Mutations in a minibinder designed against SsgB

The target is the sporulation-specific cell division protein SsgB from Frankiaceae.

Target sequence: MTIRHDSITAELALRLVVPGGAPVPVAATVRYEPADPYAISIGFRTGADEVVEWTFARQLLSDGVRRPAGDGDVQVWPAAQSGGRIVCLSLSSPSGHALFEMPRSEVLAFLRRTYSAVPLGGESDIIDLDAELALLIWGGPER

Starting binder sequence: MTRIFVPADFASIIYEEDGEPHSFRISREDYEKGKKKSEKDKEFISFDYEGTTYKFRKEDVEIIKY

Structure prediction before any mutation:
């Protein structure tokens, strides 16, 4: 079966956590390219013509929705707060750190679209799709 | 571009309660205070957050510093 090369994108309203102040809204585009099936990129709009782009593993994002994941420049973990569940994204660079709060439901919806388009590793890995769909709804029947 | 990057000055305390993931964010200073106060305890660590002291088994909490 041939997978289309069309990218999958979603627009997210993120919150940038800043020291000593209210979180700053940041628009971001998450992108998945079926031709590069292991990676997710996120473009953070930091100004009128400024976008900061980061690329990391799809599996890292998927894992991080459920439990803390990552140990390098990119860390992802779930959290609950007033107003709903979120997914936190931490980015590290020589200049410092960026911490974003992402709406969990939108991250899950994006991931579901990517797994519907490109299953990881074939049919046997898609059996994880049932587990992931159950996780997205109720935390999975295997719990 | 680094305009979203700031000096790290927080710690997130990440734990599970009733099967649900939770976290709260404290200043790096408050994290170090809680860590220091708990260093004599081999099993537990405590942090103050919004007027409440939260106590965890060290194995049940994950901490991300940024």
């Amino acid at each position: 079966m041939t997978i289309r090369h069309d990218s999958i994108t979603a627009e997210l309203a993120l919150r940038l956590v800043v020291p000593g102040g209210a979180p700053v809204p940041v628009a971001a585009t998450v992108r998945y390219e079926p031709a590069d099936p292991y990676a997710i990129s996120i473009g953070f709009r930091t100004g009128a013509d400024e976008v900061v782009e980061w690329t990391f593993a799809r599996q890292l994002l998927s894992d991080g929705v459920r439990r803390p994941a990552g140990d390098g420049d990119v860390q992802v973990w779930p959290a609950a707060q007033s107003g709903g569940r979120i997914v936190c994204l931490s980015l590290s660079s020589p200049s410092g750190h960026a911490l974003f709060e992402m709406p969990r439901s939108e991250v899950l919806a994006f991931l579901r679209r990517t797994y519907s388009a490109v299953p990881l590793g074939g049919e046997s890995d898609i059996i994880d799709l049932d587990a992931e769909l159950a996780l997205l709804i109720w935390g999975g029947p295997e719990r | 571009m680094t305009r979203i990057f700031v000096p790290a000055d927080f710690a997130s305390i990440i734990y599970e309660e009733d099967g649900e993931p939770h976290s709260f964010r404290i200043s790096r200073e408050d994290y170090e205070k809680g860590k220091k106060k708990s260093e004599k305890d081999k099993e537990f660590i405590s942090f103050d957050y919004e007027g409440t002291t939260y106590k965890f088994r060290k194995e049940d909490v994950e901490i991300i510093k940024y």

All structures and effects described here are computed, and none rests on a binding measurement.

The first variant carries Ile4Tyr, in the binder's N-terminal loop, and Tyr66Leu, in its C-terminal strand. The starting design has no reliably modelled position on the target, so neither original residue has known contacts. The predicted verdict on this variant is detrimental. It also lacks a reliable placement, leaving no contacts to explain the result, and the starting design remains the current lead.

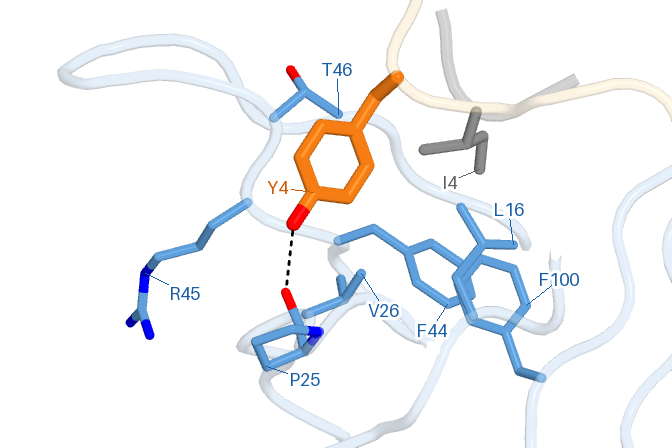
Ile4Tyr near target Leu16, Phe44, Thr46 and Phe100, with the old side chain in gray, the new one in orange and target residues in blue. In every panel, a dashed line is a polar contact in that particular model; the description keeps to bonds found in a majority of the models.

Ala8Ser lies in the binder's N-terminal loop and Arg25Tyr in its second strand, again with no prior contacts to go on. Relative to the current lead, the pair is predicted to make a far better binder, and both mutations are kept. The complex now has a well-defined arrangement. Tyr25 rests against target Val17, Pro19, His97 and Leu99 and hydrogen bonds to His97, while Ser8 only grazes target Gly96 and His97. An aromatic ring plausibly suits this largely nonpolar patch better than a charged arginine, although neither mutation is tested alone.

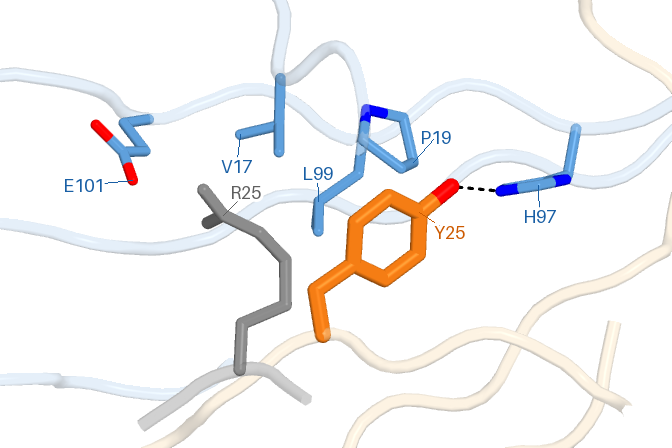
Arg25Tyr with target Val17, Pro19, His97, Leu99 and Glu101.

Tyr66Phe removes the hydroxyl from the binder's last residue, which lies against target Ser90 and His97 and hydrogen bonds to Ser90. The predicted affinity of this variant comes out far behind that of the current lead. The binder no longer settles in a dependable position. Since only the hydroxyl differs, the bond to Ser90 probably matters, and the ring alone appears insufficient.

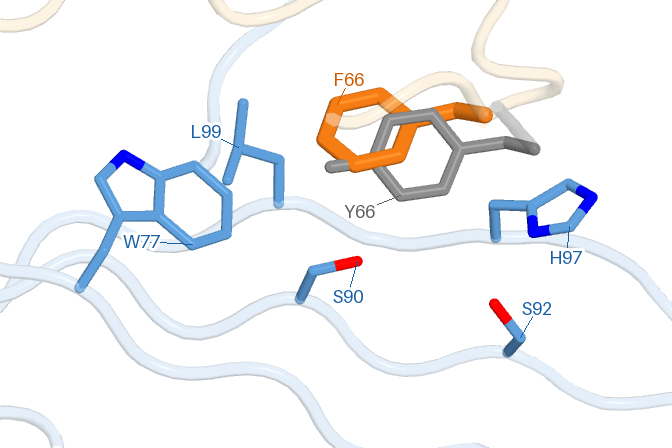
Tyr66Phe with target Trp77, Ser90, Ser92, His97 and Leu99.

The next variant combines Val6Leu with Tyr66Trp. Binder Val6 makes a main-chain hydrogen bond with target His97, and binder Tyr66 contacts target Ser90 and His97. If we introduce both mutations, the model gives much looser binding, with no trustworthy placement. Tryptophan is bulkier than tyrosine and lacks its hydroxyl, which fits the previous result. Leucine retains the main-chain groups of valine but changes the side-chain shape, and it may also contribute.

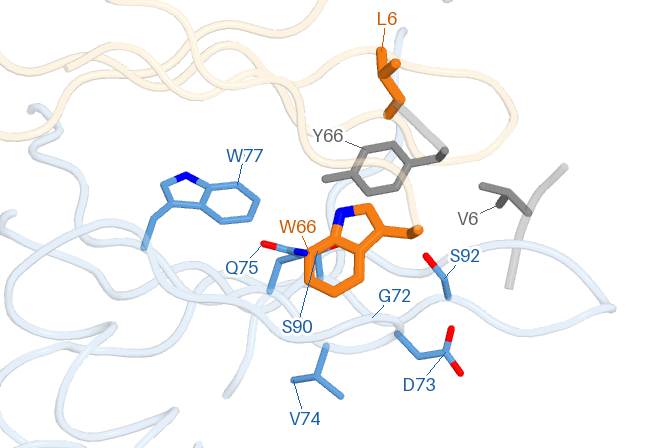
Tyr66Trp and Val6Leu laid onto the earlier design's pose, with target residues including Gln75, Trp77, Ser90 and Ser92.

Ile4Leu and Pro7Ile both alter the N-terminal loop. Binder Ile4 sits against target Leu16, Val52 and Phe100, and the backbone of binder Pro7 hydrogen bonds to target His97. The computed verdict is strongly detrimental, and the arrangement of the complex becomes uncertain. Leucine is as nonpolar as isoleucine but branches differently, while replacing proline frees the backbone. This variant cannot distinguish the two effects.

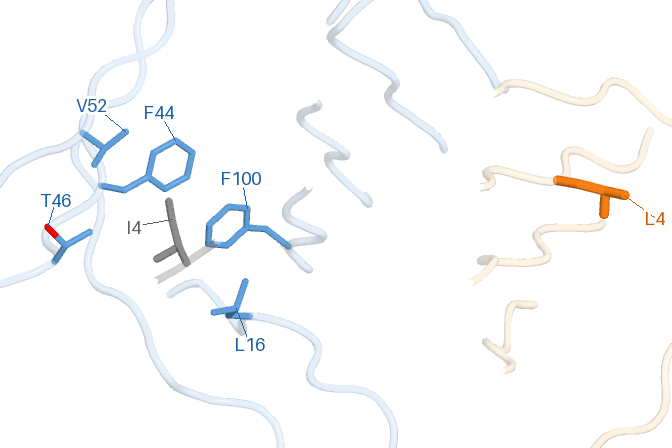
Ile4Leu laid onto the earlier design's pose, with target Leu16, Phe44, Thr46, Val52 and Phe100.

Met1Asn changes the binder's first residue, which leans on target Glu50. Relative to the current lead, it is predicted to make a much poorer binder, and no clear binding position remains. A short polar amide may be unable to cover the surface that the long, flexible methionine reaches, but so modest a contact does not fully explain so large an effect.

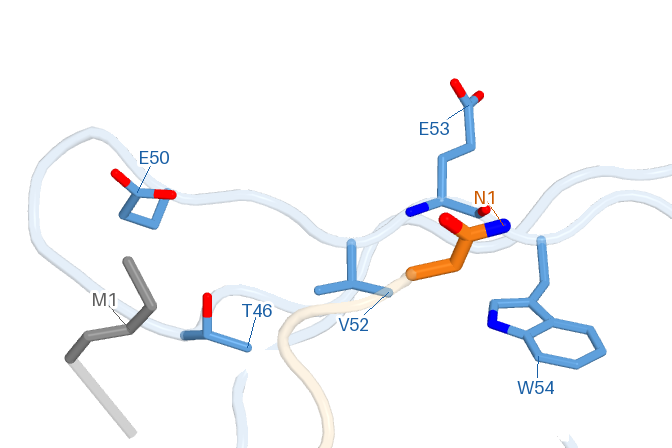
Met1Asn laid onto the earlier design's pose, with target Thr46, Glu50, Val52, Glu53 and Trp54.

Thr2Leu is paired with Tyr66Phe. Binder Thr2 touches target Thr46 and shares a main-chain hydrogen bond with it, while binder Tyr66 bonds to target Ser90 and rests on His97. Set against the current lead, the variant's expected affinity falls far behind, and its placement is unresolved. Tyr66Phe does this by itself, so little can be concluded about leucine at position 2.

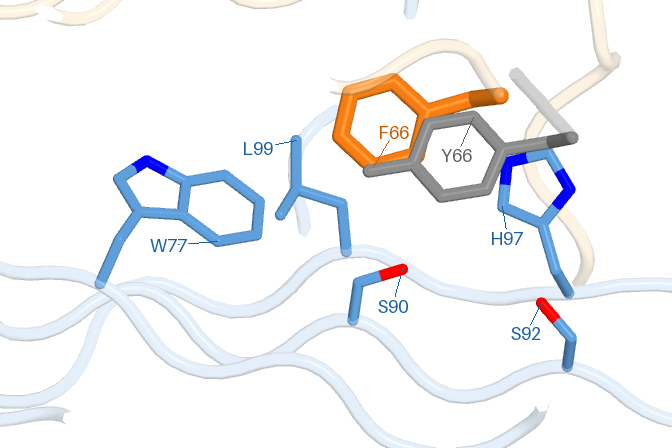
Tyr66Phe with target Trp77, Ser90, Ser92, His97 and Leu99.

Ser23Tyr, in the binder's second strand, comes with Glu62Lys, in its fifth. Ser23 touches and hydrogen bonds to target Trp77, whereas Glu62 has no consistent contact with the target. If we introduce the pair, we see tighter predicted binding, and this variant becomes the current lead. Tyr23 spreads across target Trp77, Ala79, Cys88 and Leu99 and hydrogen bonds to Glu101. Lys62 only brushes target Pro68, Gly70 and Gln75. The tyrosine seems the likelier contributor, covering nonpolar surface beyond the reach of serine while finding a polar partner, but the two mutations are not separated.

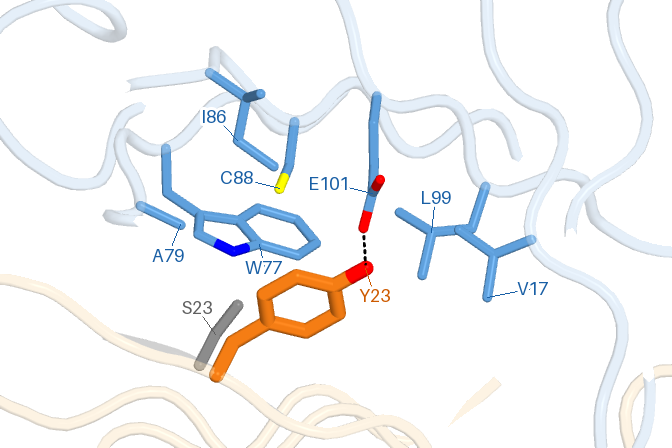
Ser23Tyr with target Trp77, Ala79, Cys88, Leu99 and Glu101 among the surrounding residues.

Pro7Ile is now made alone. In the current lead, binder Pro7 makes only glancing contact with target His97. The predicted verdict is beneficial, and the mutation is carried forward. Ile7 nestles against target Val17, Pro19, His97, Ala98 and Leu99 and forms a main-chain hydrogen bond with His97. Unlike proline, isoleucine has a backbone NH to donate, and this, together with its branched nonpolar side chain, probably helps the loop lie along the target strand.

The surrounding contacts shift as well. Binder Ile4 gains target Ala98, binder Val6 gains target Val18, and binder Lys62 now hydrogen bonds to target Gln75. Binder Phe5 loses target Leu91, binder Phe10 loses target His97, and binder Tyr25 gives up its hydrogen bond to that histidine. The result casts suspicion on Ile4Leu in the earlier double mutant, although that variant also differed at positions 23 and 62.

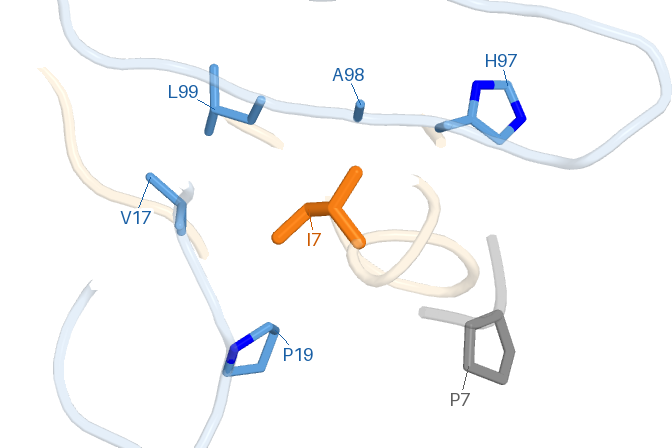
Pro7Ile, with the old binder laid onto the new pose, beside target Val17, Pro19, His97, Ala98 and Leu99.

Phe5Asn and Ile64Ser each replace a nonpolar side chain with a smaller polar one. Binder Phe5 covers target Ser93, Ser95, Gly96, His97 and Ala98, and binder Ile64, in the fifth strand, contacts target Gln75 and Trp77. Relative to the current lead, the pair is expected to make a far poorer binder. The model no longer places it with confidence. Both sites probably lose buried surface, in unknown proportions.

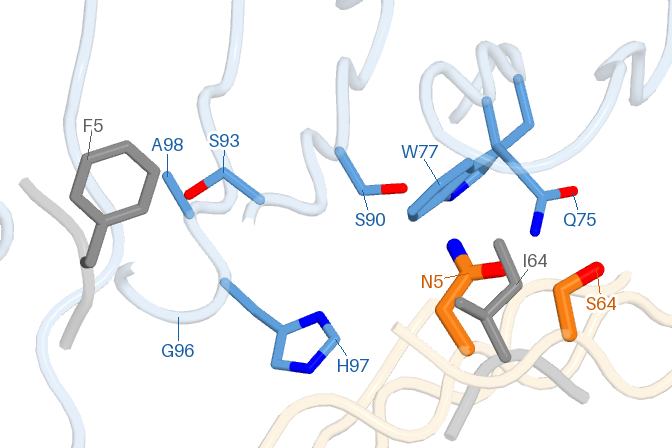
Phe5Asn and Ile64Ser laid onto the earlier design's pose, with target residues including Gln75, Trp77, Ser93, Gly96 and His97.

Phe5Tyr and Val6Met modify adjacent loop residues. Binder Phe5 lies over target Ser93 and the stretch from Ser95 to Ala98, while binder Val6 meets target Leu16 and Val18 and pairs its backbone with His97. The variant's computed affinity comes out well behind the current lead, with no settled position on the target. The added hydroxyl or the longer, unbranched methionine may disturb a close fit, and either could be responsible.

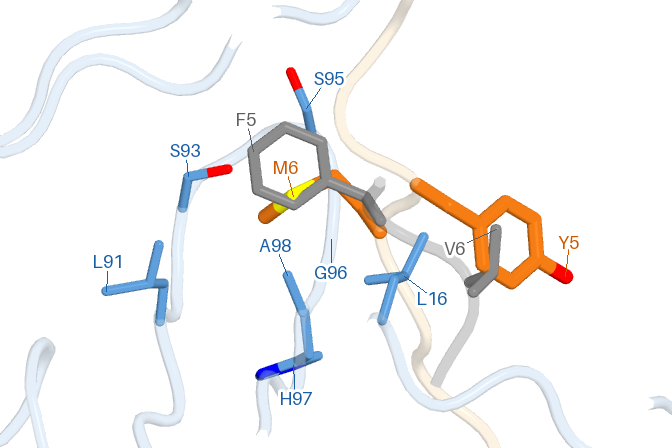
Phe5Tyr and Val6Met laid onto the earlier design's pose, with target residues including Leu16, Leu91, Ser93, His97 and Ala98.

Phe5Thr and Tyr25Asn remove two aromatic rings from the binder. Phe5 rests on the target surface around Gly96, and Tyr25 on target Val17 and Pro19. If we introduce both, predicted binding is far looser and the placement becomes unreliable. Small polar side chains would presumably leave both patches poorly covered. Every replacement of Phe5 so far comes with a second mutation, so its own share is uncertain.

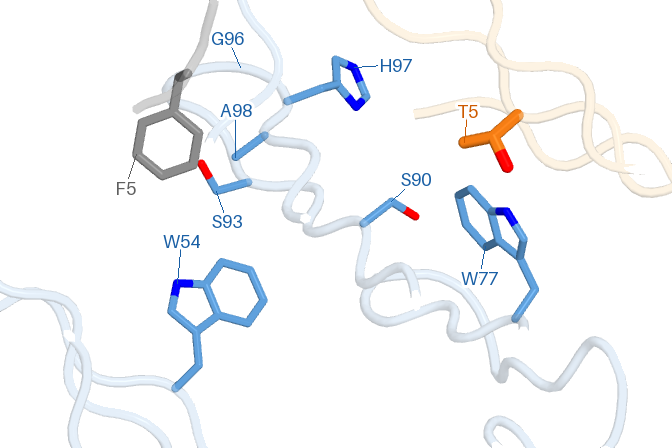
Phe5Thr laid onto the earlier design's pose, with target residues including Ser93, Gly96, His97 and Ala98.

Ile4Lys is combined with Phe10Leu, in the binder's first strand. Ile4 contacts target Leu16, Ala98 and Phe100, and Phe10 lies against target Pro19. The modelled verdict is strongly detrimental, and no convincing arrangement is found. Lysine would bring a charge into a nonpolar site, and leucine lacks the flat face that a ring offers to proline. Either change could account for the loss.

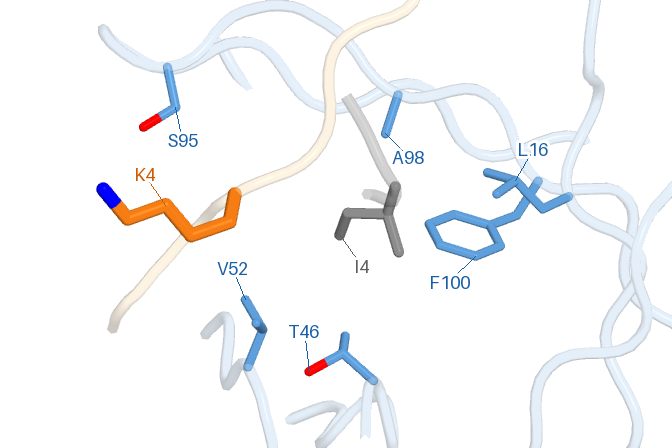
Ile4Lys laid onto the earlier design's pose, with target residues including Leu16, Val52, Ala98 and Phe100.

Tyr23Ser restores the original serine and is made together with Tyr66His. Binder Tyr23 spans target Trp77, Ala79, Cys88 and Leu99 and bonds to Glu101. Binder Tyr66 lies on target Ser90 and His97, with no hydrogen bond evident in the current lead. Relative to that lead, the variant is predicted to be a much poorer binder, though it still has a defined position.

Ser23 makes only a hydrogen bond to target Trp77, and His66 contacts target His97 and Leu99 but not Ser90. Binder Ile4 picks up target Phe44 and Thr46, and binder Phe5 regains target Leu91. However, binder Val6 loses target Val18, and binder Ile7 loses both target Pro19 and its main-chain bond to His97. Shrinking the two tyrosines therefore seems to cost local packing and to shift the N-terminal loop too.

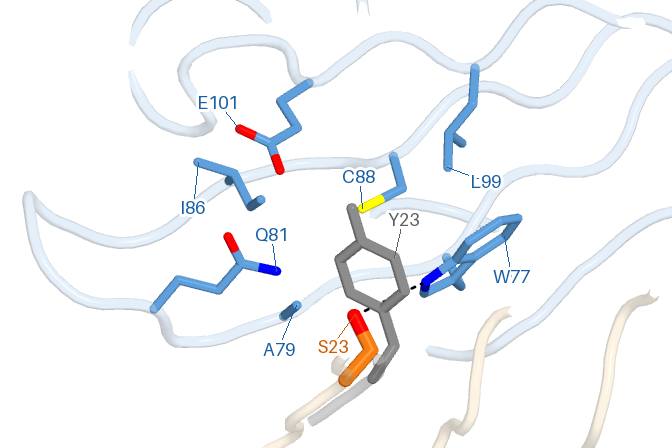
Tyr23Ser with target Trp77, Ala79, Cys88, Leu99 and Glu101 among the surrounding residues.

Ser8Arg is paired with Ile64Ser. Binder Ser8 lightly touches target Gly96 and His97, and binder Ile64 sits against target Gln75 and Trp77. The predicted affinity of this variant trails the current lead by a wide margin, and its position is undetermined. Ile64Ser has now appeared in two such variants, which suggests that nonpolar contact with Trp77 matters, but crowding by the arginine cannot be excluded.

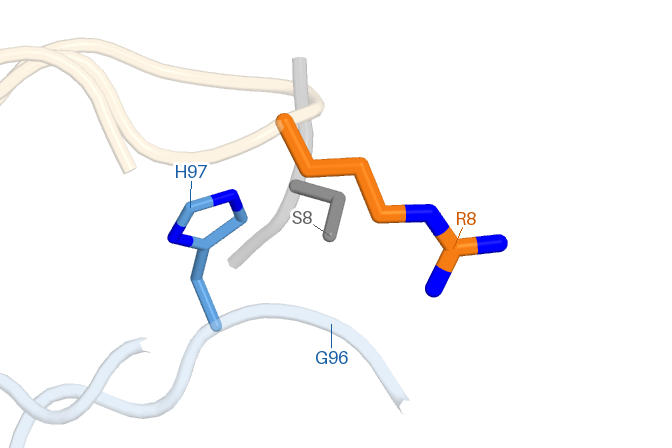
Ser8Arg laid onto the earlier design's pose, with target Gly96 and His97.

Ser12Ala and Pro21Ile fall in the binder's first and second strands. Ser12 touches target Trp77, while Pro21 lies against target Pro78 and Ala79 and makes a main-chain hydrogen bond with Ala80. If we introduce these mutations, we expect much looser binding, and the model yields no dependable placement. The proline ring may hold the backbone in a shape suited to that bond, although the loss of the serine hydroxyl could also matter.

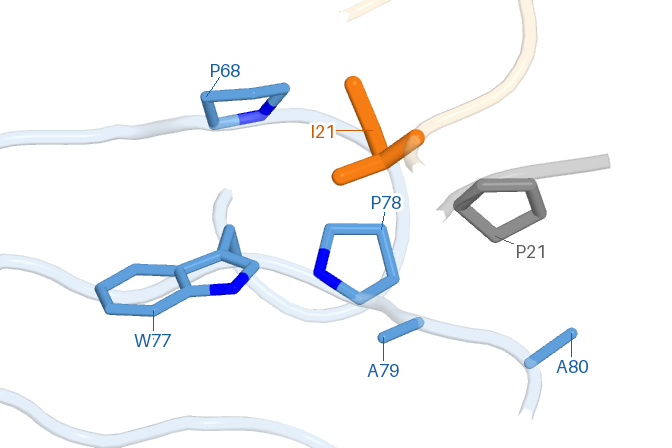
Pro21Ile with target Pro68, Trp77, Pro78, Ala79 and Ala80.

The best design overall carries Pro7Ile, Ala8Ser, Ser23Tyr, Arg25Tyr and Glu62Lys. It is predicted to bind far better than the starting design, and its interface is modelled with confidence.

Final binder sequence: MTRIFVISDFASIIYEEDGEPHYFYISREDYEKGKKKSEKDKEFISFDYEGTTYKFRKEDVKIIKY

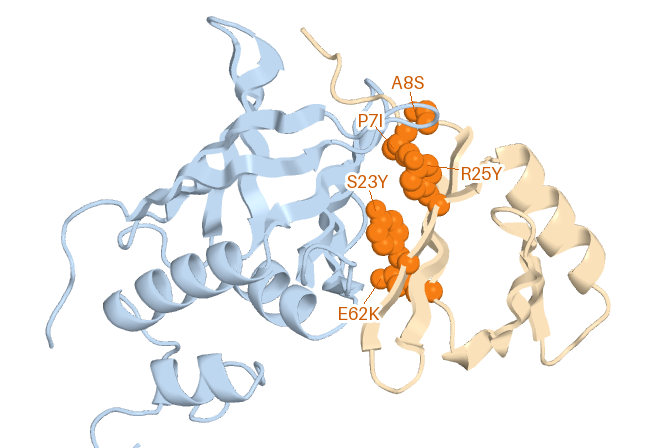
The whole final complex, with the target in pale blue, the binder in pale orange and the side chains that differ from the start as orange spheres.

The predictions favor a binder whose N-terminal loop runs along the target strand at His97, with main-chain hydrogen bonds from binder positions 6 and 7. The preferred side chains here are nonpolar and closely fitted: Ile4 against target Leu16 and Phe100, Phe5 over the region around target Gly96, Val6 against target Leu16 and Val18, and isoleucine rather than proline at position 7. Methionine is favored over asparagine at position 1, and the rings of binder Phe10 and Tyr25 cover target Pro19.

Around target Trp77, the predictions favor the broad ring of binder Tyr23, whose hydroxyl reaches target Glu101, with binder Ser12, Ile14 and Ile64 also meeting the tryptophan. Binder Pro21 pairs with the backbone of target Ala80, binder Lys62 bonds to target Gln75, and binder position 66 fares best as tyrosine beside target Ser90 and His97. The changes to avoid are small polar or charged residues at the nonpolar contacts, removal of the Tyr66 hydroxyl, and even similar-looking swaps at binder positions 4 to 6. Only the preferences at positions 1, 7 and 66 rest on single mutations, and the others are inferred from paired changes and modelled contacts.